The target is a DUF4913 domain-containing protein from Streptomycetaceae.

Target sequence: MEEVLAVHRLLAQWAGFVAGVEDGYCWCAPEYHNDMACRDGLAEVWSALPAEPAAALRPVLDRWDARFRAATVPWPGHEEDVRWWRGRIPRLLEAEPGEPLSRGWPHGWDMMPFPRPDGVRVER

Starting antibody Fv, with its heavy chain (HC) and light chain (LC) each numbered sequentially: VH: QVQLVQSEAEVKKPGSSVKVSCKASGGRVKNYDASWVRQAPGQGLEWMGGILAEVGTTNYAQKFQGRVTITADKSTSTAYMELSSLRSEDTAVYYCARIPQVGLVFENIKFAYWGQGTLVTVSS VL: DIQMTQSPSSLSASVGDRVTITCRASQSISNYLNWYQQKPGKAPKLLIYAAGYSRSGVPSRFSGSGSGTDFTLTISSLQPEDFATYYCQQSYSSPLTFGQGTKVEIK

Co-folded model of the target and the binder:
């Protein structure tokens, strides 16, 4: 019972985060990684769900996971994490008009250890 | 860029109600989550409440519970705040502040976008 | 409710001064602390979020630090355009609350 309520809350957080990423992510890279903690929590609690709730909720999780995959691209060289979502970068980053870019990155992403990949777009 | 435009200043009598609008335009704002923050003359900022427009969930500061109603219209990208039973101490500038990401609860809220403010004057 | 207490309530400083504003939460709020600048007649502007990350377009002289209950906004070399009122805001839990504000004035 408590696990079902926890999963509902974490799914709502995941859905909200994914929708935000689809719209153009506007916070720094460290905050992006902090925002993914809800999906870590989902993976940790999921195995404790009773079979019936798990079967009912799986399609919801799969839909939001698919939306996240579509809204992101692979992180170069970070695909070894069992938490596959942590190896993903938003396809769309929001920047202020006239903002200077550093190796293609907008403000708050310039600490990335590689130039902005072609699959990542910056909107001004 | 996202722009938030609020309705014009109003003069109201004690005991009446006011409804302030906040229309989002420009940019990539798809999430209609909104908060309302007021500021009495010479005073600080006070959060009144907000709406998670995707799910219709509202949350109000207890001080305003029962007097404030916050709504959103997705089709026009407009949020509304209605305050009833007005008193002279409700004289303030009312700001709309919007959140670029959808969430289930009002946690980790960063008010990135602000309307111009609407002065509501309550006098007899 | 989480009370946010700013110190000082006002200060006078000269152009070029280092200015420090503190914000104390009545309970731990982790790093869920934002700083806003507000000039007379204008809406607040988000400067710093998550205690220490600056918003795009914010001059590098603005920095934030702290976690838990004690937070600091620092302006390393005050400029004429920095005379304003500054607010901290916790986003850890509802109701969202602001500090009472710190007015920074020209000496």
């Amino acid at each position: 019972m408590e696990e079902v309520l926890a999963v509902h809350r974490l799914l709502a957080q995941w859905a909200g985060f994914v929708a935000g990423v689809e719209d153009g992510y506007c916070w720094c890279a460290p905050e992006y990684h902090n925002d993914m903690a809800c999906r870590d929590g989902l993976a940790e609690v999921w195995s404790a769900l009773p079979a019936e709730p798990a079967a009912a909720l799986r399609p919801v999780l799969d839909r939001w996971d698919a939306r996240f995959r579509a809204a992101t691209v692979p992180w170069p060289g970070h695909e070894e994490d069992v938490r596959w979502w942590r190896g993903r970068i938003p396809r769309l980053l929001e920047a202020e008009p006239g903002e200077p870019l550093s190796r293609g990155w907008p403000h708050g992403w310039d600490m990335m250890p590689f130039p902005r990949p072609d699959g990542v777009r910056v909107e001004r | 860029q996202v722009q938030l435009v609020q309705s014009e200043a109003e003069v109201k009598k004690p005991g009446s109600s006011v409804k302030v609008s906040c229309k989002a335009s420009g940019g990539r704002v798809k999430n209609y989550d909104a908060s309302w923050v007021r500021q009495a003359p010479g005073q600080g900022l006070e959060w009144m409440g907000g709406i998670l427009a995707e799910v219709g969930t509202t949350n109000y500061a207890q001080k305003f519970q029962g007097r404030v109603t916050i709504t959103a219209d997705k089709s026009t990208s407009t949020a509304y705040m209605e305050l009833s039973s007005l008193r002279s101490e409700d004289t303030a500038v009312y700001y709309c502040a919007r959140i670029p990401q959808v969430g289930l609860v009002f946690e980790n809220i960063k008010f990135a976008y602000w309307g111009q403010g609407t002065l509501v004057t309550v006098s007899s | 409710d989480i009370q946010m207490t700013q110190s000082p309530s006002s200060l006078s400083a000269s152009v070029g001064d280092r200015v420090t504003i503190t914000c104390r939460a009545s309970q731990s709020i982790s790093n869920y602390l934002n700083w806003y600048q507000q000039k007379p007649g204008k809406a607040p502007k988000l400067l710093i979020y998550a205690a220490g990350y600056s918003r795009s377009g914010v001059p590098s002289r603005f920095s934030g630090s702290g976690s838990g209950t004690d937070f600091t906004l620092t302006i390393s070399s005050l400029q004429p355009e920095d005379f304003a009122t500054y607010y901290c805001q916790q986003s850890y839990s509802s109701p969202l609350t602001f500090g009472q504000g710190t007015k920074v004035e020209i000496k």

Every structure and effect here comes from computer prediction, with nothing measured in the lab.

The first variant combines HC P to L at position 100, HC V to I at position 102 and LC Y to H at position 53. HC P100, in CDR-H3, packs against target C26 and W27, nearby HC V102 grazes G16, and LC Y53, in CDR-L2, rests on C28 and P30. Carrying these mutations, the binder is predicted to bind less well than the incumbent, the best design so far. HC L100 and LC H53 keep the old partners, while HC I102 meets target D23. The contacts do not reveal which mutation is responsible.

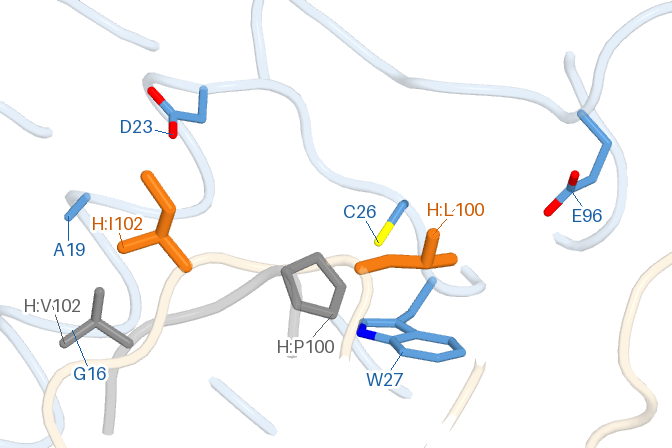
HC P to L at position 100 and V to I at position 102 near target G16, D23, C26 and W27, with old side chains gray, new ones orange and target residues blue. Dashes in these pictures mark polar contacts in a single prediction; the text follows the consensus of the predictions, so the two can differ.

HC R to H at position 28 alters a CDR-H1 arginine that forms salt bridges with target E94 and E123 and a hydrogen bond to the D23 backbone. The substitution is neutral with respect to predicted affinity, so the incumbent stays. Histidine packs against both glutamates and hydrogen-bonds to E94, which may offset the lost charge pairing. Elsewhere, the salt bridge from HC E107 to target R9 disappears.

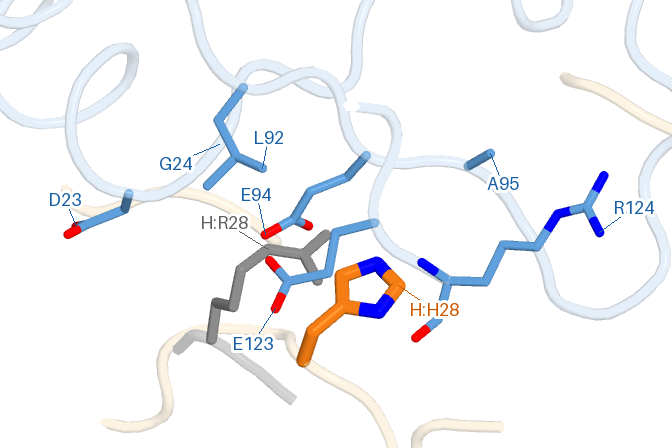
HC R to H at position 28, with target D23, E94 and E123.

HC L to E at position 104 replaces a CDR-H3 leucine that only brushes target A12. Introducing it decreases predicted affinity. The glutamate lies against target A15 and G16, a nonpolar stretch of helix where its charge probably loses water without gaining a partner.

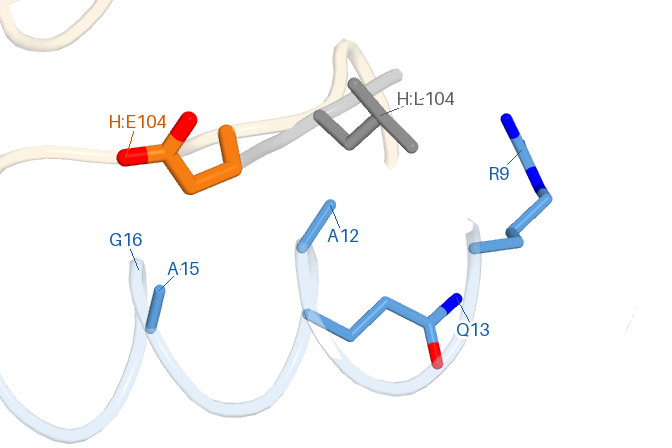
HC L to E at position 104, with target A12, A15 and G16.

HC Q101, also in CDR-H3, sits against target G20 and Y25. Here HC Q to I at position 101 lowers predicted binding. Isoleucine leaves both partners and touches target G16 instead, suggesting that a branched, nonpolar side chain fits poorly where the helix gives way to a loop.

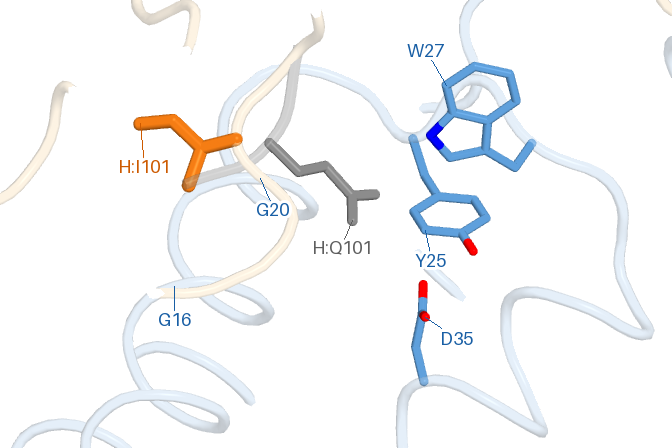
HC Q to I at position 101, with target G16, G20 and Y25.

The next variant joins HC L to I at position 104, HC K to R at position 110 and LC S to L at position 54. HC L104 skims target A12, HC K110 lies on W27 and forms a salt bridge with E31, and LC S54 hydrogen-bonds to H107. The combination appears, in the prediction, to impair binding severely. No reliable bound arrangement emerges. Arginine's bulkier tip or the loss of the serine hydroxyl could matter, but no mutation can be singled out.

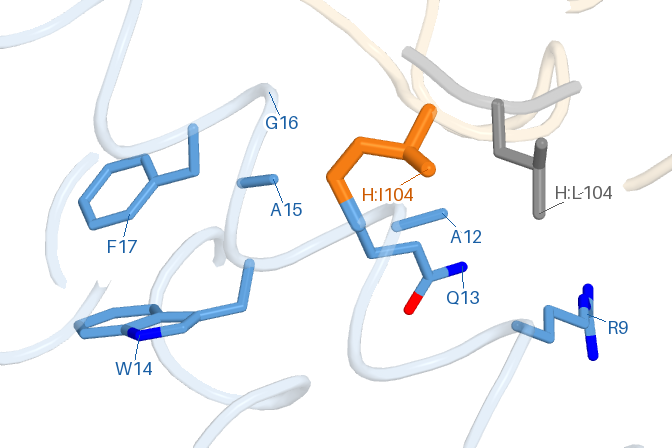
HC L to I at position 104, with target A12, Q13, A15 and G16.

HC P to F at position 100 changes only the proline that lies against target C26 and W27. The predicted effect on binding is strongly unfavorable, and the binder cannot be placed with confidence. Phenylalanine may be too large, or CDR-H3 may depend on proline's rigidity. Either would also fit the earlier decline in the variant with leucine here.

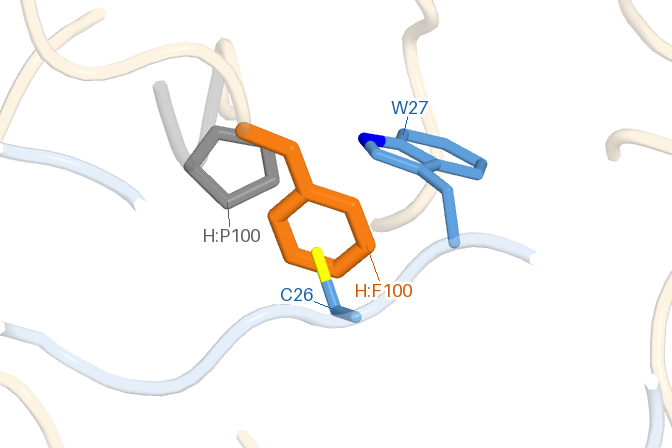
HC P to F at position 100, with target C26 and W27.

LC S to Y at position 56 replaces a CDR-L2 serine that hydrogen-bonds to target E99 and touches H107. With tyrosine, the binder is improved in predicted binding and becomes the incumbent. The hydrogen bond goes, but the ring spreads across target E96, E99, P100 and H107. Broader coverage of this loop probably outweighs the small polar contact.

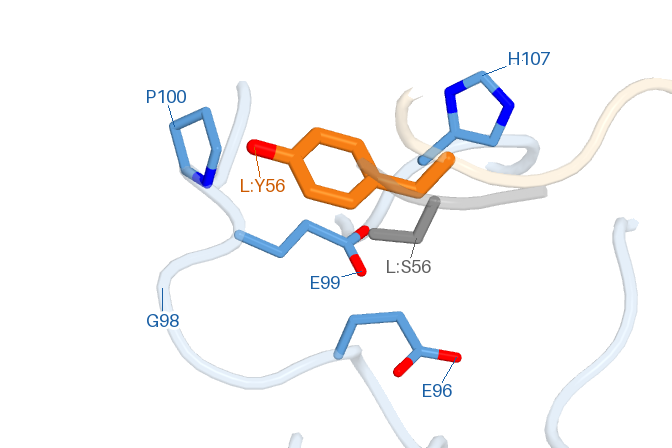
LC S to Y at position 56, with target E96, E99, P100 and H107.

LC Y to H at position 56 swaps that ring, with its contacts from target E96 to H107, for a smaller, more polar one. The substitution reduces predicted affinity, so tyrosine stays. Histidine keeps target E96, E99 and H107 but misses P100. Aromatic rings pack well on proline, and reaching it may be part of tyrosine's advantage.

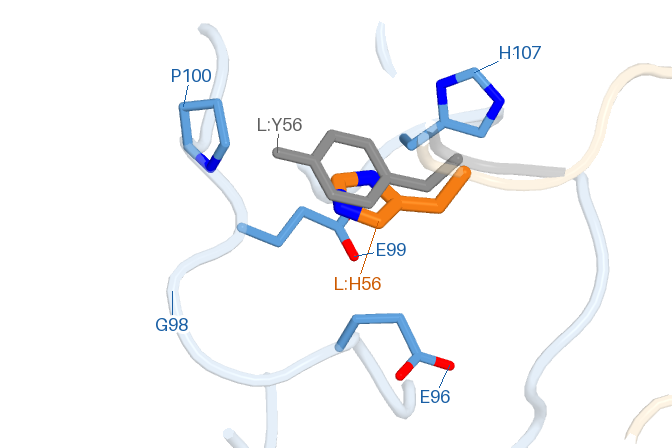
LC Y to H at position 56, with target E96, E99, P100 and H107.

In the incumbent, HC Q101 touches target G20 and C26 and hydrogen-bonds to W27. Introducing HC Q to H at position 101 leaves predicted affinity about the same, and glutamine is retained. Histidine holds only target G20, so the hydrogen bond seems dispensable. Staying on G20 with a polar side chain may be what distinguishes it from isoleucine.

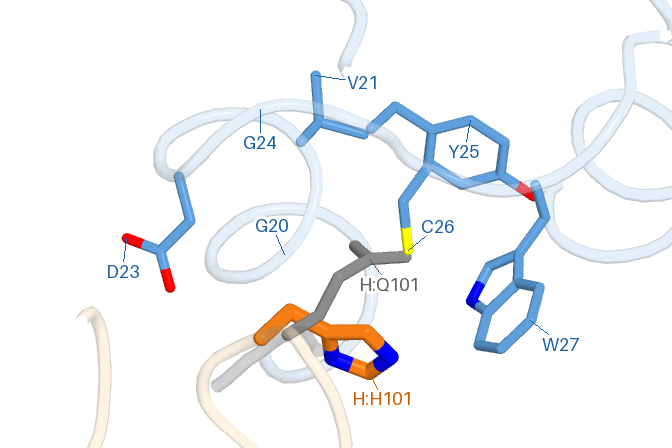
HC Q to H at position 101, with target G20, C26 and W27.

LC Y49, a framework residue, packs against target W27, C28 and E31 and hydrogen-bonds to the C28 backbone. Here LC Y to W at position 49 sharply lowers predicted binding, leaving no dependable model of the complex. Tryptophan lacks the hydroxyl and is wider, so it plausibly both loses the bond and crowds a snug site.

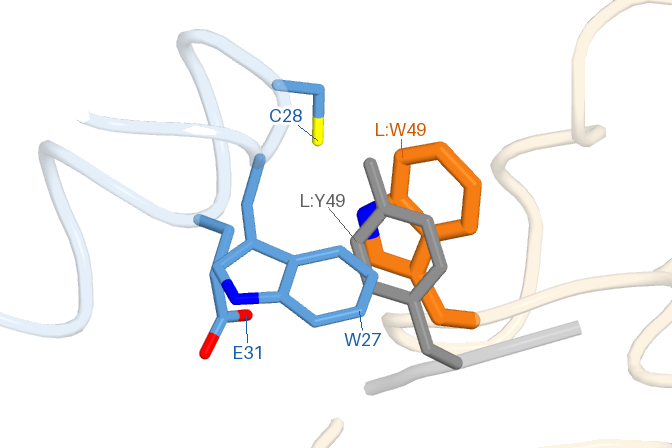
LC Y to W at position 49, with target W27, C28 and E31.

LC Y to L at position 53 removes the ring resting on target C28 and P30. This appears to improve modelled binding, and the variant becomes the incumbent. Leucine keeps both partners and adds target E31. A compact nonpolar side chain may settle more closely against the start of this helix. Histidine here was part of a variant predicted to be weaker, but was never tried alone.

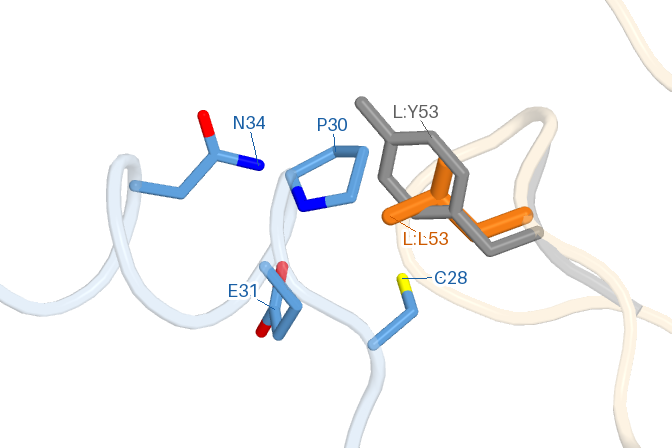
LC Y to L at position 53, with target C28, P30 and E31.

Another variant combines HC Y to N at position 32, HC V to S at position 102 and HC L to Y at position 104. HC Y32, in CDR-H1, has no consistent target contact, HC V102 grazes G16 and D23, and HC L104 now lies on A15 and G16. The predicted effect is favorable for binding, and all three mutations pass into the incumbent. HC N32 and S102 engage the target no more than their predecessors, while HC Y104 extends over A15, G16, A19 and W64. The small helix residues leave room for a flat ring, making tyrosine a plausible contributor, though its share is not isolated.

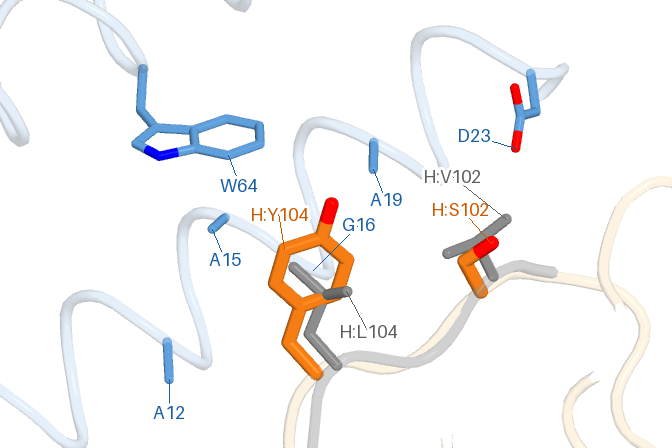
HC L to Y at position 104 and V to S at position 102, with target A15, G16, A19, D23 and W64.

HC V to L at position 29 changes a CDR-H1 residue with no lasting target contact. Carrying it, the binder is essentially unchanged from the incumbent in predicted binding. Leucine also stays clear of the target, which likely explains the indifference, and valine remains.

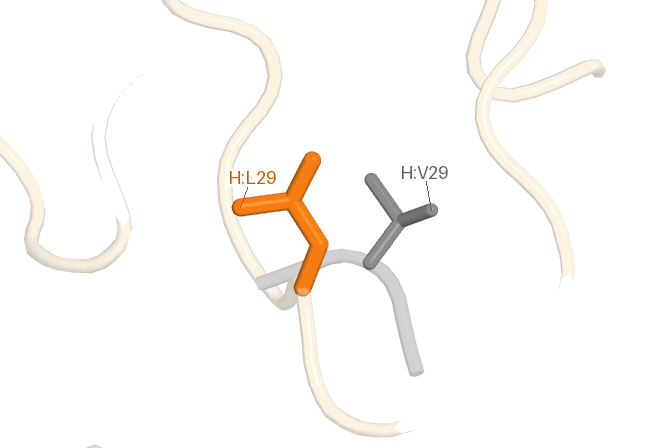
HC V to L at position 29, with no target residue close enough to draw.

HC E to D at position 107 shortens a CDR-H3 side chain that forms a salt bridge with target R9 and a hydrogen bond with Q13. The substitution is neutral for predicted affinity and is not kept. Aspartate preserves both interactions, so the exact reach seems unimportant. HC R28 also regains its hydrogen bond to the target D23 backbone, without evident benefit.

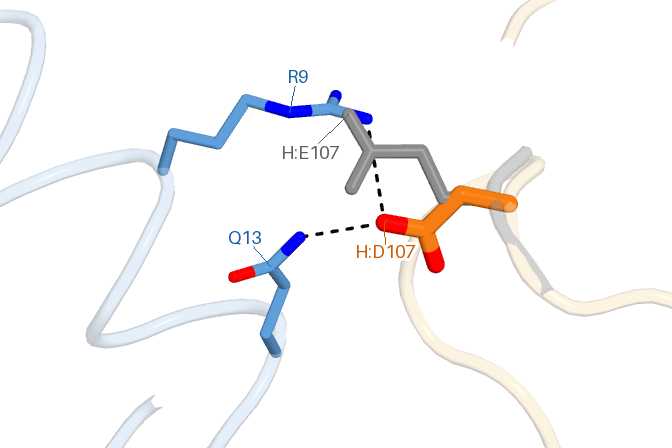
HC E to D at position 107, with target R9 and Q13.

HC E to Y at position 107 takes away the acid that engages target R9 and Q13. Introducing it leaves predicted affinity roughly level, and the incumbent stands. Tyrosine simply packs against target Q13. Either that compensates or the salt bridge contributes little.

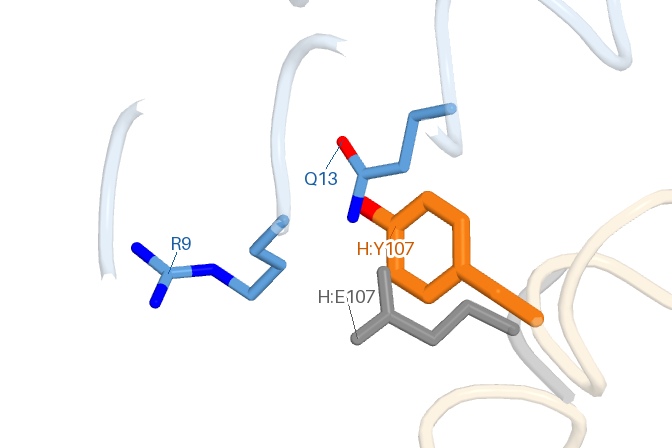
HC E to Y at position 107, with target R9 and Q13.

A further variant carries HC N to S at position 31, HC Q to H at position 101 and HC V to I at position 105. HC N31 makes no regular target contact, HC Q101 touches G20, Y25 and C26 and hydrogen-bonds to the C26 backbone, and HC V105 rests on A12. Here the mutations keep predicted binding steady and are not adopted. HC S31 stays away from the target, HC H101 again holds only G20, and HC I105 adds Q13. Each may be harmless, or small effects may cancel.

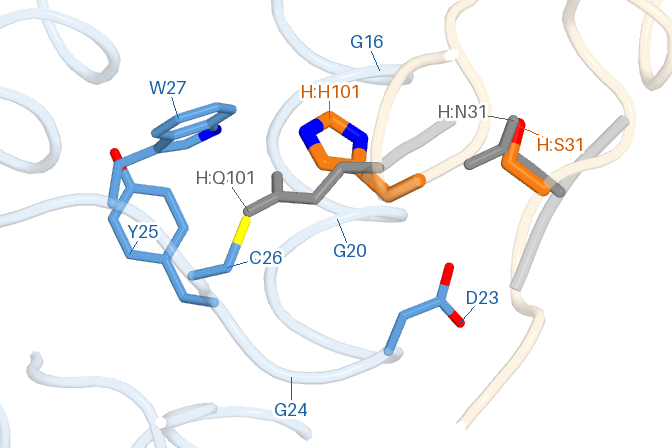
HC Q to H at position 101 and N to S at position 31, with target G20, D23, Y25 and C26.

The best design overall carries LC S to Y at position 56, LC Y to L at position 53, HC Y to N at position 32, HC V to S at position 102 and HC L to Y at position 104. It is predicted to bind far better than the start, with a confidently modelled interface.

Final sequence: VH: QVQLVQSEAEVKKPGSSVKVSCKASGGRVKNNDASWVRQAPGQGLEWMGGILAEVGTTNYAQKFQGRVTITADKSTSTAYMELSSLRSEDTAVYYCARIPQSGYVFENIKFAYWGQGTLVTVSS VL: DIQMTQSPSSLSASVGDRVTITCRASQSISNYLNWYQQKPGKAPKLLIYAAGLSRYGVPSRFSGSGSGTDFTLTISSLQPEDFATYYCQQSYSSPLTFGQGTKVEIK

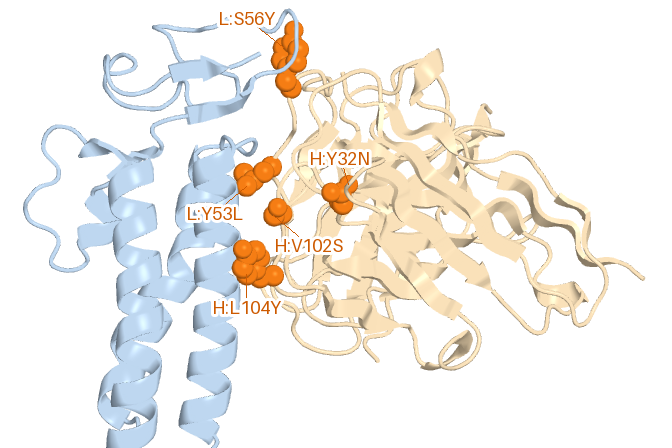
The whole final complex, with the target pale blue, the binder pale orange and the side chains that differ from the start as orange spheres.

The predictions favor a close fit around target C26, W27, C28 and E31. HC P100 and LC Y49 appear to anchor it, since a larger aromatic at either position is very damaging. HC K110 pairs with target E31 and LC S54 bonds to target H107, and both merit caution, although they were changed only within one combination.

Predicted gains come from better packing around this core: compact, nonpolar leucine at LC 53, a tyrosine at LC 56 that reaches target P100, and probably tyrosine at HC 104 over the helix face near target W64. HC 101 suits polar glutamine or histidine against target G20. The salt bridges from HC 28 and HC 107 look replaceable. The choices to avoid are an acid at HC 104, isoleucine at HC 101, a smaller ring at LC 56 and extra bulk beside target W27.